# Editing a minibinder against copper resistance protein C

The target is Copper resistance protein C from Enterobacteriaceae.

Target sequence: MRHLTHQYPAANAQVTAAPQAITLNFSEGVETGFSGAKITGPKNENIKTLPAKRNEQDQKQLIVPLADSLKPGTYTVDWHVVSVDGHKTKGHYTFSVK

Starting binder sequence: DDDFNPSISPEEAYELTRRAIQLLRQFIRKSKNPENIRAASELIAEIERALAVPGASLRTLFHDFRRFLKAYREIREKVEAESQ

Backbone model:
């Protein structure tokens, strides 16, 4: 089963420091060119991201850098991943910035 | 893994397959190795021939995408190695 195993910020977490990137860890290796995340802010605005990249030391980790600092509020992450074996998986979760 | 159990719709399969062409074209623009350029160009041509076949079933689209992705990954690894 291809699935998300860990994320930062964690689902339902309240972080005090705005993250510079969303990180998503998966059970299998990921293809960054076919994977990504959409981040929606507390006013339903699209949060600008930079191109997703893979951690060179952990081919199962997708890194989605944020273009700007996040303001306080609750954020929704809608992610999709294509694993190296060609399966697409998607999901969503939320986190908050204090 | 060899079973037919897709997580994608026909529209998603087409979109992902066209995405592979975009990424391969980026490799062609950036690569300095004629063998990698040739491999990327040949894969693009193969993908375009597959896309020209109307009315493909979801099974065919999914299996084509998996095959193309495997070939794409091999080329990506070689192109990334050019920066080593």
């Amino acid at each position: 089963m291809r699935h998300l195993t860990h994320q930062y910020p964690a689902a339902n977490a309240q972080v005090t420091a705005a993250p510079q990137a969303i990180t998503l860890n998966f059970s299998e290796g990921v293809e960054t060119g076919f994977s990504g995340a959409k981040i929606t802010g507390p006013k339903n605005e699209n949060i600008k991201t930079l191109p997703a990249k893979r951690n060179e030391q952990d081919q199962k980790q997708l890194i989605v850098p944020l273009a700007d600092s996040l303001k306080p509020g609750t954020y929704t992450v809608d992610w999709h991943v294509v694993s190296v074996d060609g399966h697409k998986t998607k999901g969503h979760y939320t986190f908050s910035v204090k | 893994d060899d079973d037919f159990n897709p997580s994608i719709s026909p529209e998603e399969a087409y979109e992902l397959t066209r995405r592979a062409i975009q990424l391969l074209r980026q490799f062609i623009r950036k690569s300095k190795n004629p063998e990698n350029i040739r491999a990327a160009s040949e894969l693009i041509a193969e993908i375009e021939r597959a896309l020209a076949v109307p009315g493909a079933s979801l099974r065919t689209l999914f299996h084509d995408f998996r095959r193309f992705l495997k070939a794409y990954r091999e080329i990506r690894e070689k192109v990334e190695a050019e920066s080593q």

Every structure and outcome here is a computed prediction of the interface, not a laboratory measurement.

## 1. L16→K/R66→Q/Y72→F

For the L16→K/R66→Q/Y72→F variant, predicted affinity falls far below that of the starting design, which remains the baseline. No reliable binding mode emerges. In the baseline, binder L16 rests against target V82, binder R66 hydrogen-bonds to the backbone of target D85, and binder Y72 meets target F34. Placing charge beside a valine or shortening the hydrogen-bond donor could each be costly, but the edits cannot be judged separately.

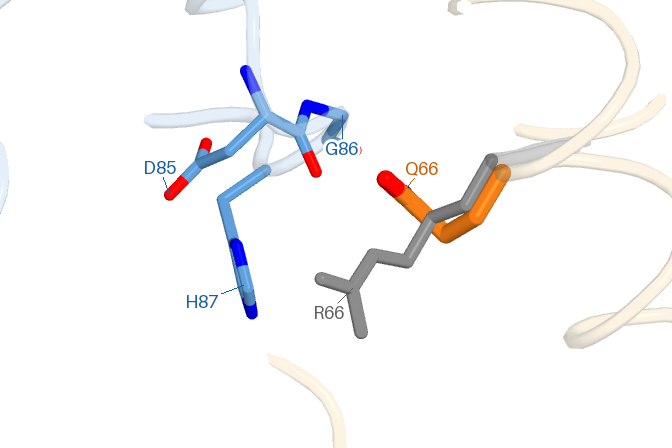
R66→Q overlaid on the baseline pose near target D85, G86 and H87, with the old side chain gray, the new one orange and target residues blue. Dashes in these pictures mark polar contacts in a single prediction; the description keeps to bonds found in a majority of the models.

## 2. E12→K/L16→F/L23→K

Relative to the baseline, E12→K/L16→F/L23→K greatly weakens the predicted association, leaving the binder's position uncertain. In helix 1, binder E12 forms a salt bridge with target K88, which a lysine would probably repel. The other edits add bulk beside target V82 and bring charge to where binder L23 covers target G33 and F34.

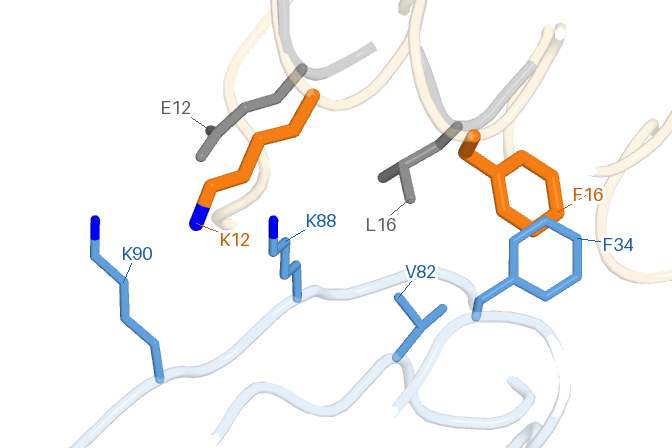
L16→F and E12→K overlaid on the baseline pose near target F34, V82, K88 and K90.

## 3. N5→S/E12→L/F62→D

Swap in N5→S/E12→L/F62→D and the design is predicted to be a weaker binder. Leucine cannot keep the salt bridge to target K88, and aspartate loses the contact that binder F62 makes with target H87. Binder residue 5, in the N-terminal loop, now grazes target R2 instead of H87. The pose shifts, and binder R66 also loses its hydrogen bond, so the cost may extend beyond the edited sites.

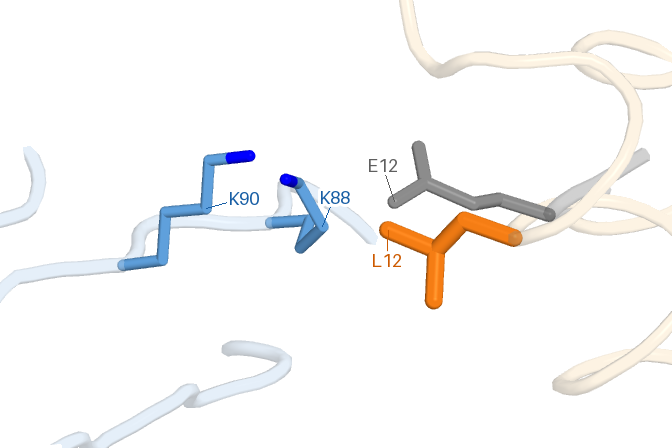
E12→L with target K88 and K90.

## 4. N5→Y/L23→T/L69→M

Bearing N5→Y/L23→T/L69→M, the binder is expected to bind much less strongly, and it has no dependable placement. Binder L23 in helix 1 and L69 in helix 3 both contact target F34 in the baseline. Threonine is shorter and more polar than leucine, and methionine is more flexible, so the fit around that ring may suffer. The loop tyrosine could also contribute.

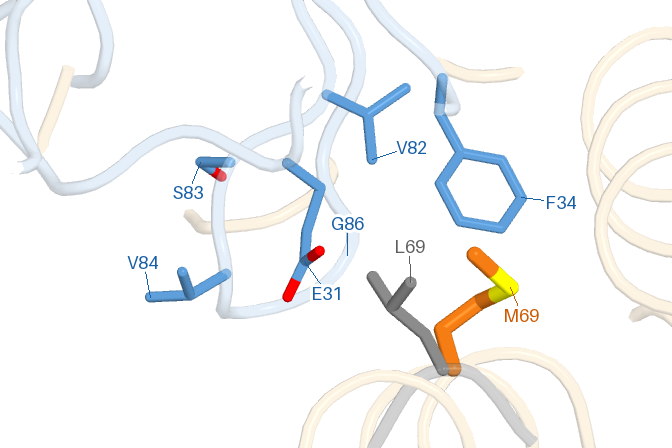
L69→M overlaid on the baseline pose near target E31, F34, V82, V84 and G86.

## 5. N5→T/L16→Y/L69→K

For N5→T/L16→Y/L69→K, computed affinity declines sharply, and the complex is poorly defined. Tyrosine is bulkier than the binder leucine next to target V82. Lysine at binder position 69 might seem to suit nearby target E31, but it replaces a leucine that also shields target F34. Any attraction appears insufficient to rescue this combination.

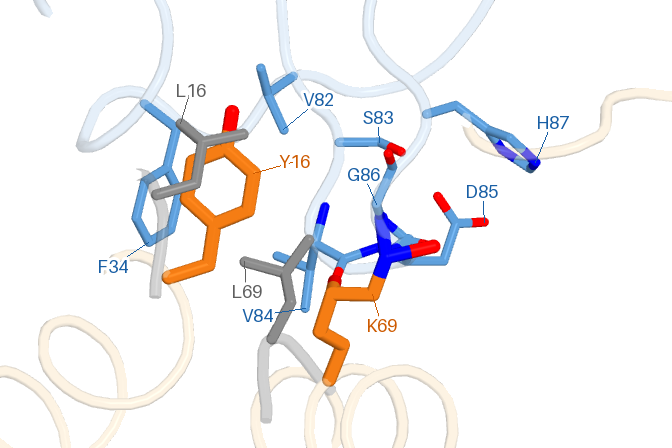
L69→K and L16→Y with target F34 and the stretch from V82 to H87.

## 6. N5→I

N5→I alone weakens the predicted association relative to the baseline. Binder N5 only brushes target H87, and isoleucine makes no lasting contact. Elsewhere, binder L69 gains target G86, but binder F62 loses target H87 and binder F65 loses target F34 and V82. A branched, nonpolar residue in this loop may disturb how helix 3 sits.

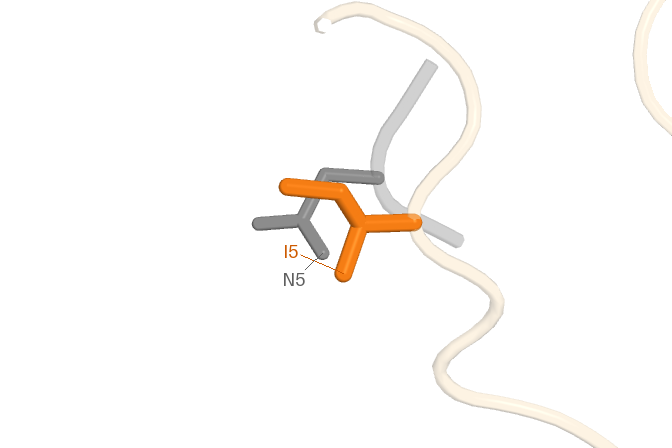
N5→I, with no target residue close enough to be drawn.

## 7. R19→H/L23→F/R66→N

With R19→H/L23→F/R66→N swapped in, the design becomes a far weaker binder in the prediction, without a well-determined pose. Binder R19 and R66 normally reach the target backbone at G33 and D85, respectively. Histidine and asparagine can donate hydrogen bonds but may be too short here, while phenylalanine may crowd target G33 and F34.

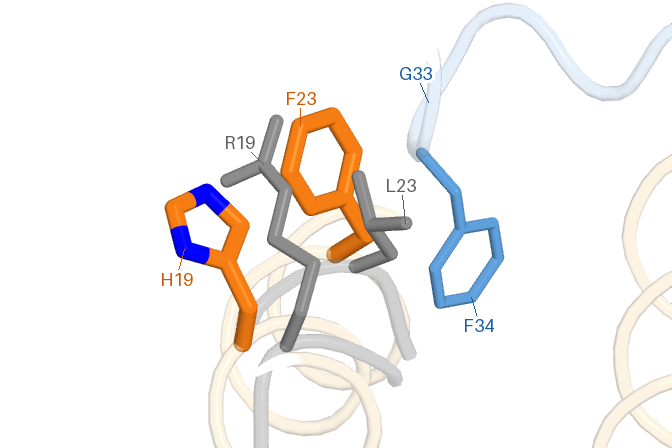
L23→F and R19→H overlaid on the baseline pose near target G33 and F34.

## 8. L23→D/L69→A/Y72→T

Carrying L23→D/L69→A/Y72→T, the binder is modelled as binding much less strongly, and no clear docking arrangement appears. All three original side chains contact target F34. Replacing them with one charged and two small residues probably strips away much of the ring's hydrophobic cover.

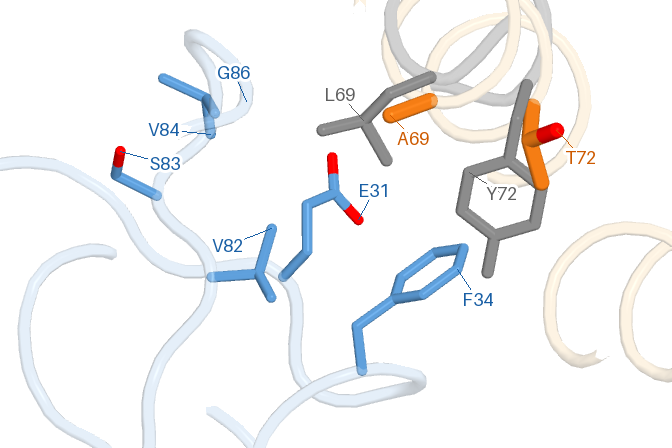
L69→A and Y72→T overlaid on the baseline pose near target E31, F34, V82, V84 and G86.

## 9. H63→Y

For H63→Y, predicted affinity improves, and this variant becomes the baseline. Neither histidine nor tyrosine at this helix 3 position stays in contact with the target, so the contacts do not explain the gain. An effect on the binder's own structure is possible, since the site adjoins binder F62.

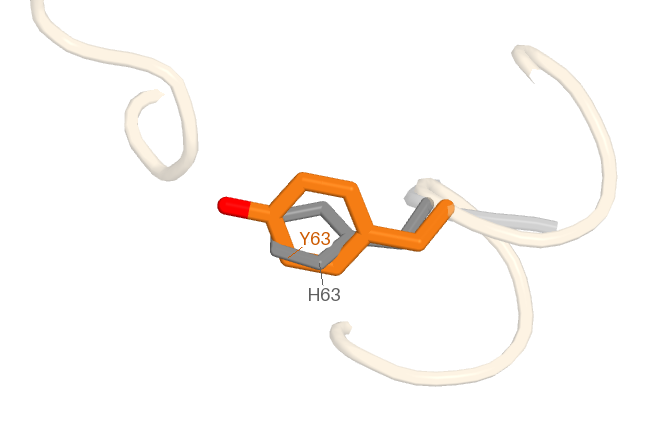
H63→Y, with no target residue near enough to appear.

## 10. A50→R

Relative to the new baseline, A50→R leaves the predicted association essentially unaltered and is not kept. This binder position lies in helix 2 and has no persistent target contact with either side chain, which is probably why it tolerates a long, charged residue.

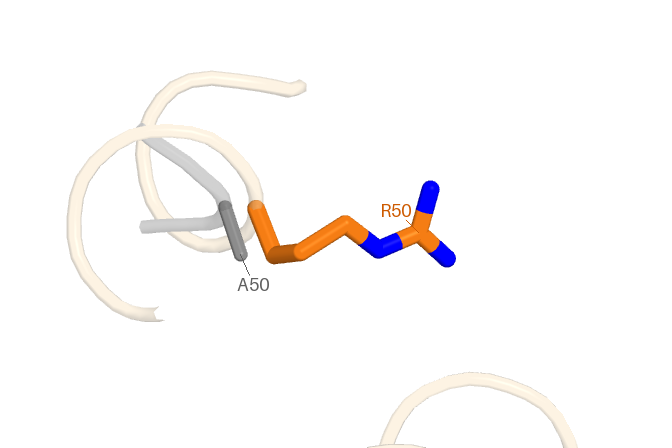
A50→R, with no target residue within drawing range.

## 11. R19→E/A20→K/R76→Q

Swap in R19→E/A20→K/R76→Q and the expected result is a much weaker binder, whose location on the target is unresolved. Glutamate cannot donate the hydrogen bond that binder R19 makes to the backbone of target G33. Lysine may not fit where the small binder A20 meets target F34, and glutamine cannot preserve the salt bridge from binder R76 to target E31.

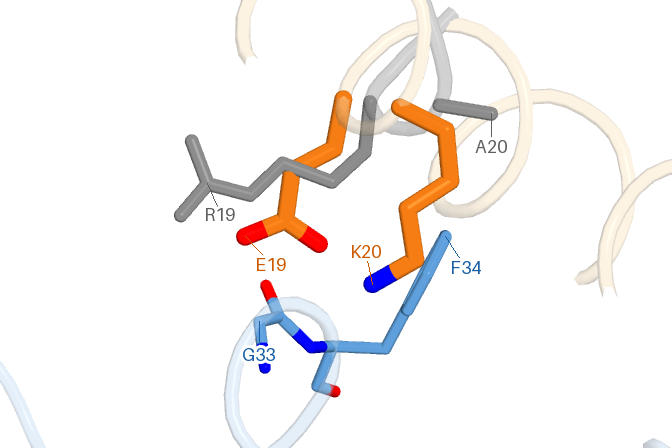
R19→E and A20→K overlaid on the baseline pose near target G33 and F34.

## 12. S7→G/R49→K/R76→K

Bearing S7→G/R49→K/R76→K, the binder has about the same predicted strength, and the baseline stands. Binder residue 7 loses its hydrogen bond to the backbone of target K88, while residue 49 remains out of contact. Binder K76 only skims target E31 and T32, giving up both the arginine's salt bridge and its proximity to the like-charged target R54. Binder E80 loses a salt bridge to R54, and binder F62 gains target G86. These polar links seem dispensable, although gains and losses may cancel.

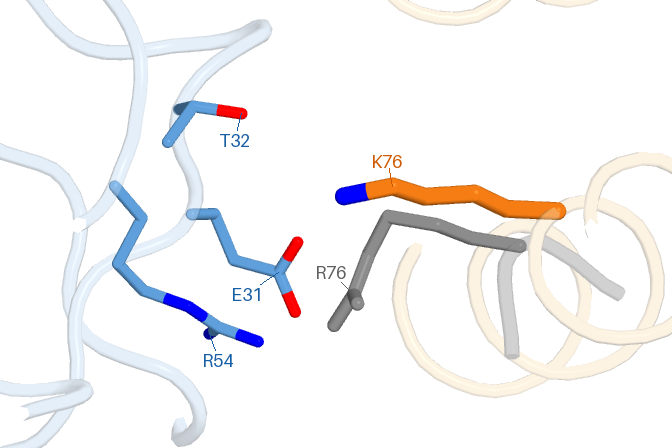
R76→K with target E31, T32 and R54.

## 13. L69→E

For L69→E, modelled affinity drops steeply, and no trustworthy pose remains. This single edit shows that binder position 69 matters in its own right. Leucine lies against target E31 and F34, so glutamate would probably place a partly buried charge beside both another acid and an aromatic ring. The earlier methionine, lysine and alanine variants also fit a need for leucine's shape and hydrophobicity, though each carries other edits.

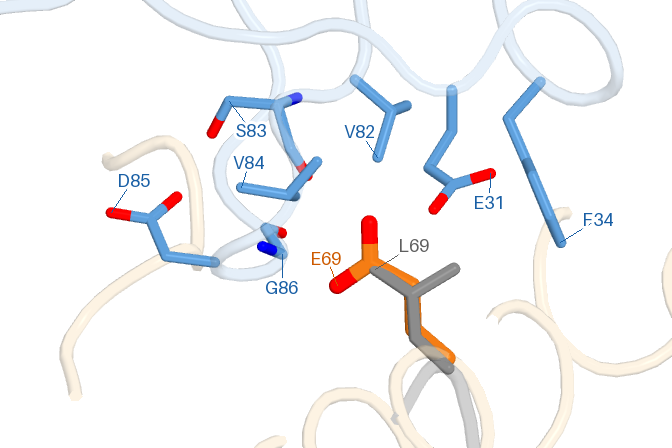
L69→E overlaid on the baseline pose near target E31, F34 and V82 through G86.

## 14. E12→I/F62→M/R66→Q

Compared with the baseline, E12→I/F62→M/R66→Q greatly weakens the computed association, and the binder has no settled orientation. The edits remove the acid that pairs with target K88, the ring against target H87 and the arginine that reaches the backbone of target D85. Weakening several holds on one short target segment may account for the result.

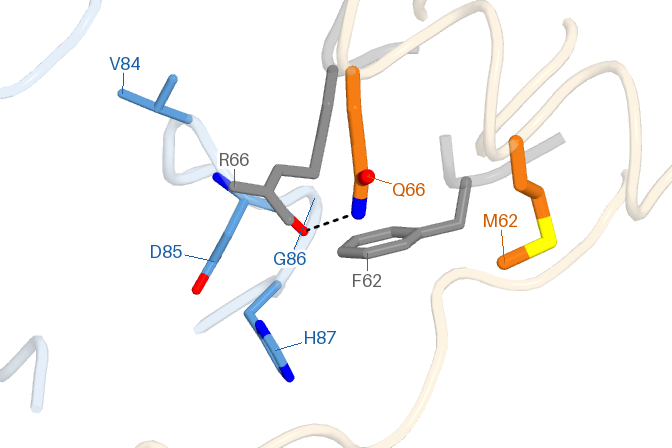
R66→Q and F62→M with target V84, D85, G86 and H87.

## 15. S7→H/R76→F/E80→D

Introducing S7→H/R76→F/E80→D yields a far weaker binder in the prediction, with no convincing bound arrangement. The original residues interact with target K88, E31 and R54, respectively. Variant 12 gives up those same polar links at little cost, so their loss is an unlikely full explanation. A bulky histidine beside the target backbone, or a phenylalanine among charged residues, may be the greater problem.

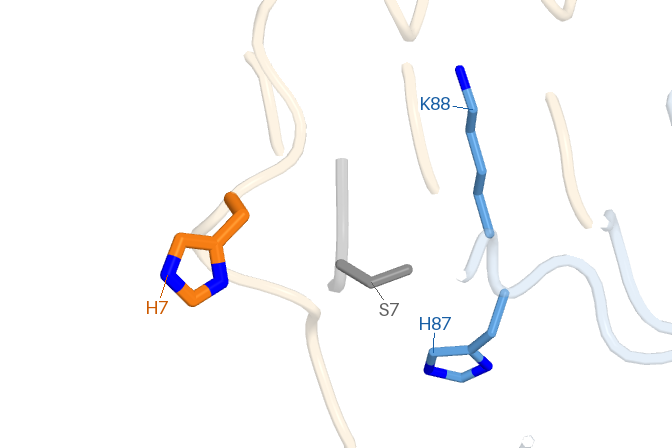
S7→H overlaid on the baseline pose near target H87 and K88.

## 16. P10→K/T17→H/K78→G

With P10→K/T17→H/K78→G, the binder is predicted to bind more strongly, and all three edits enter the baseline. These sites, two in helix 1 and one in helix 3, have no sustained target contact before or after. Elsewhere, binder D3 gains a backbone hydrogen bond to target H87, and binder E12 adds a salt bridge to target K90. Binder L16 loses its close fit with target V82, and binder E80 loses its bridge to target R54. The benefit appears indirect and cannot be assigned to one edit.

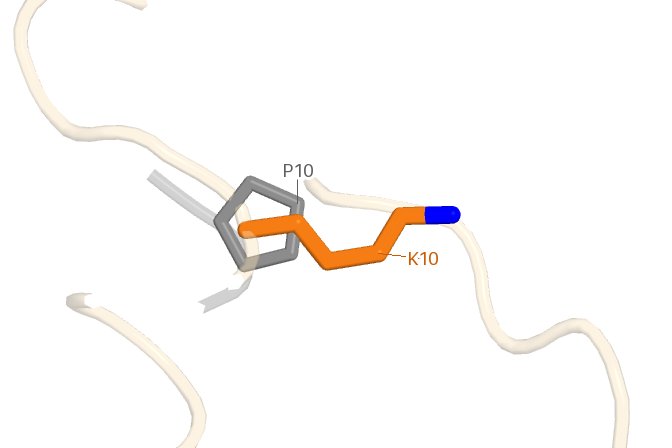
P10→K, with no target residue close enough to be shown.

## 17. N5→D/A56→V/E77→D

For N5→D/A56→V/E77→D, predicted affinity improves, and the variant becomes the baseline. Binder N5 by now rests against target H87, and the similarly shaped aspartate preserves that contact. Binder residues 56 and 77 remain out of contact, while binder R73 gains a contact with target E31. An acid may suit the basic target surface near H87, but its contribution is not isolated.

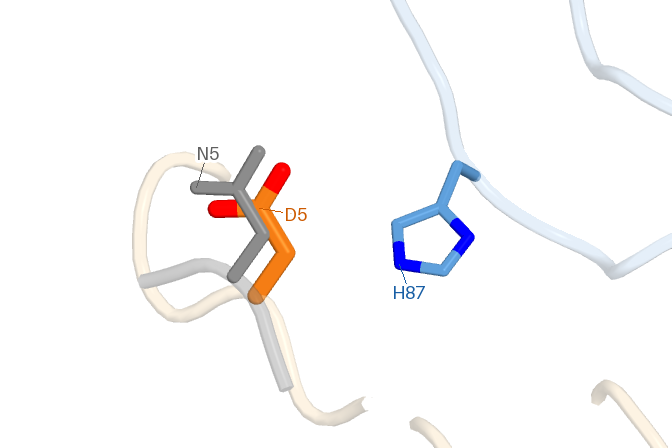
N5→D with target H87.

## 18. D5→L/L16→R/F65→Y

Relative to this baseline, D5→L/L16→R/F65→Y greatly weakens the predicted association, and the binding geometry becomes uncertain. Leucine replaces the acid against target H87. Binder L16 only lightly contacts target F34, V82 and K88, but arginine would bring positive charge near that lysine. Binder F65 fits against target F34, V82 and G86, where an added hydroxyl may lack room or a partner.

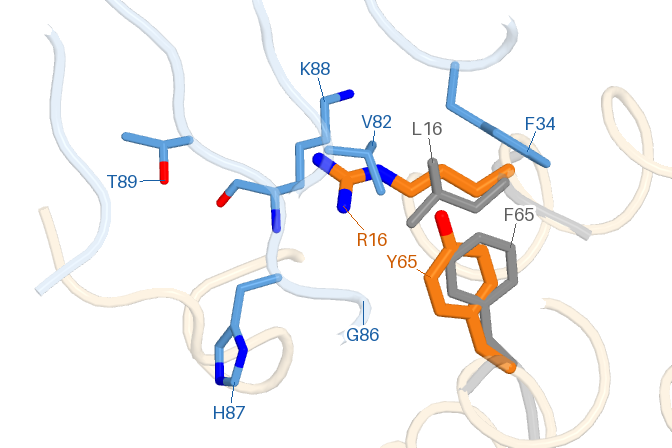
L16→R and F65→Y overlaid on the baseline pose near target F34, V82, G86, H87 and K88.

## The resulting design

The best design is variant 17, which carries N5→D/P10→K/T17→H/A56→V/H63→Y/E77→D/K78→G. Its interface is confidently modelled, and it is predicted to bind far better than the starting design. Of the edited positions, only residue 5 contacts the target steadily.

Final binder sequence: DDDFDPSISKEEAYELHRRAIQLLRQFIRKSKNPENIRAASELIAEIERALAVPGVSLRTLFYDFRRFLKAYREIRDGVEAESQ

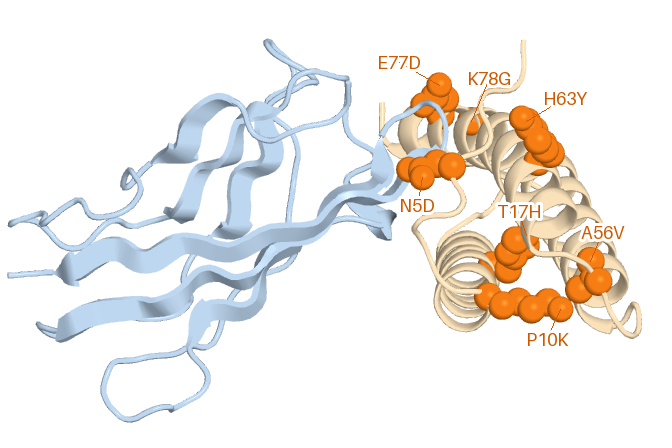
The whole final complex, with the target pale blue, the binder pale orange and side chains that differ from the start as orange spheres.

## What the target wants from a binder

The predictions favor a close-fitting, largely hydrophobic enclosure around target F34. The binder builds it from small A20, aliphatic L23 and L69, aromatic F65 and Y72, and the long side chain of R19. Position 69 has the most direct evidence, while the others are inferred from contacts and combined edits.

Around this core, the predictions favor long hydrogen-bond donors, with binder R19, R66 and R73 reaching the target backbone at G33, D85 and V84, respectively. An acid at binder position 12 pairs with target K88 and K90, while binder R73 and R76 pair with target E31, although the bridge from R76 appears expendable. Target H87 is met by the ring of binder F62, the backbone of binder D3 and a compact polar residue, asparagine or aspartate, at binder position 5.

The predictions argue against an acid at binder position 69 and isoleucine at position 5. Less directly, they disfavor adding charge or changing side-chain size around target F34, shortening binder R19 or R66, and removing the acid facing target K88. They favor keeping this core intact and exploring its surroundings, where each predicted gain includes an edit outside the contact surface.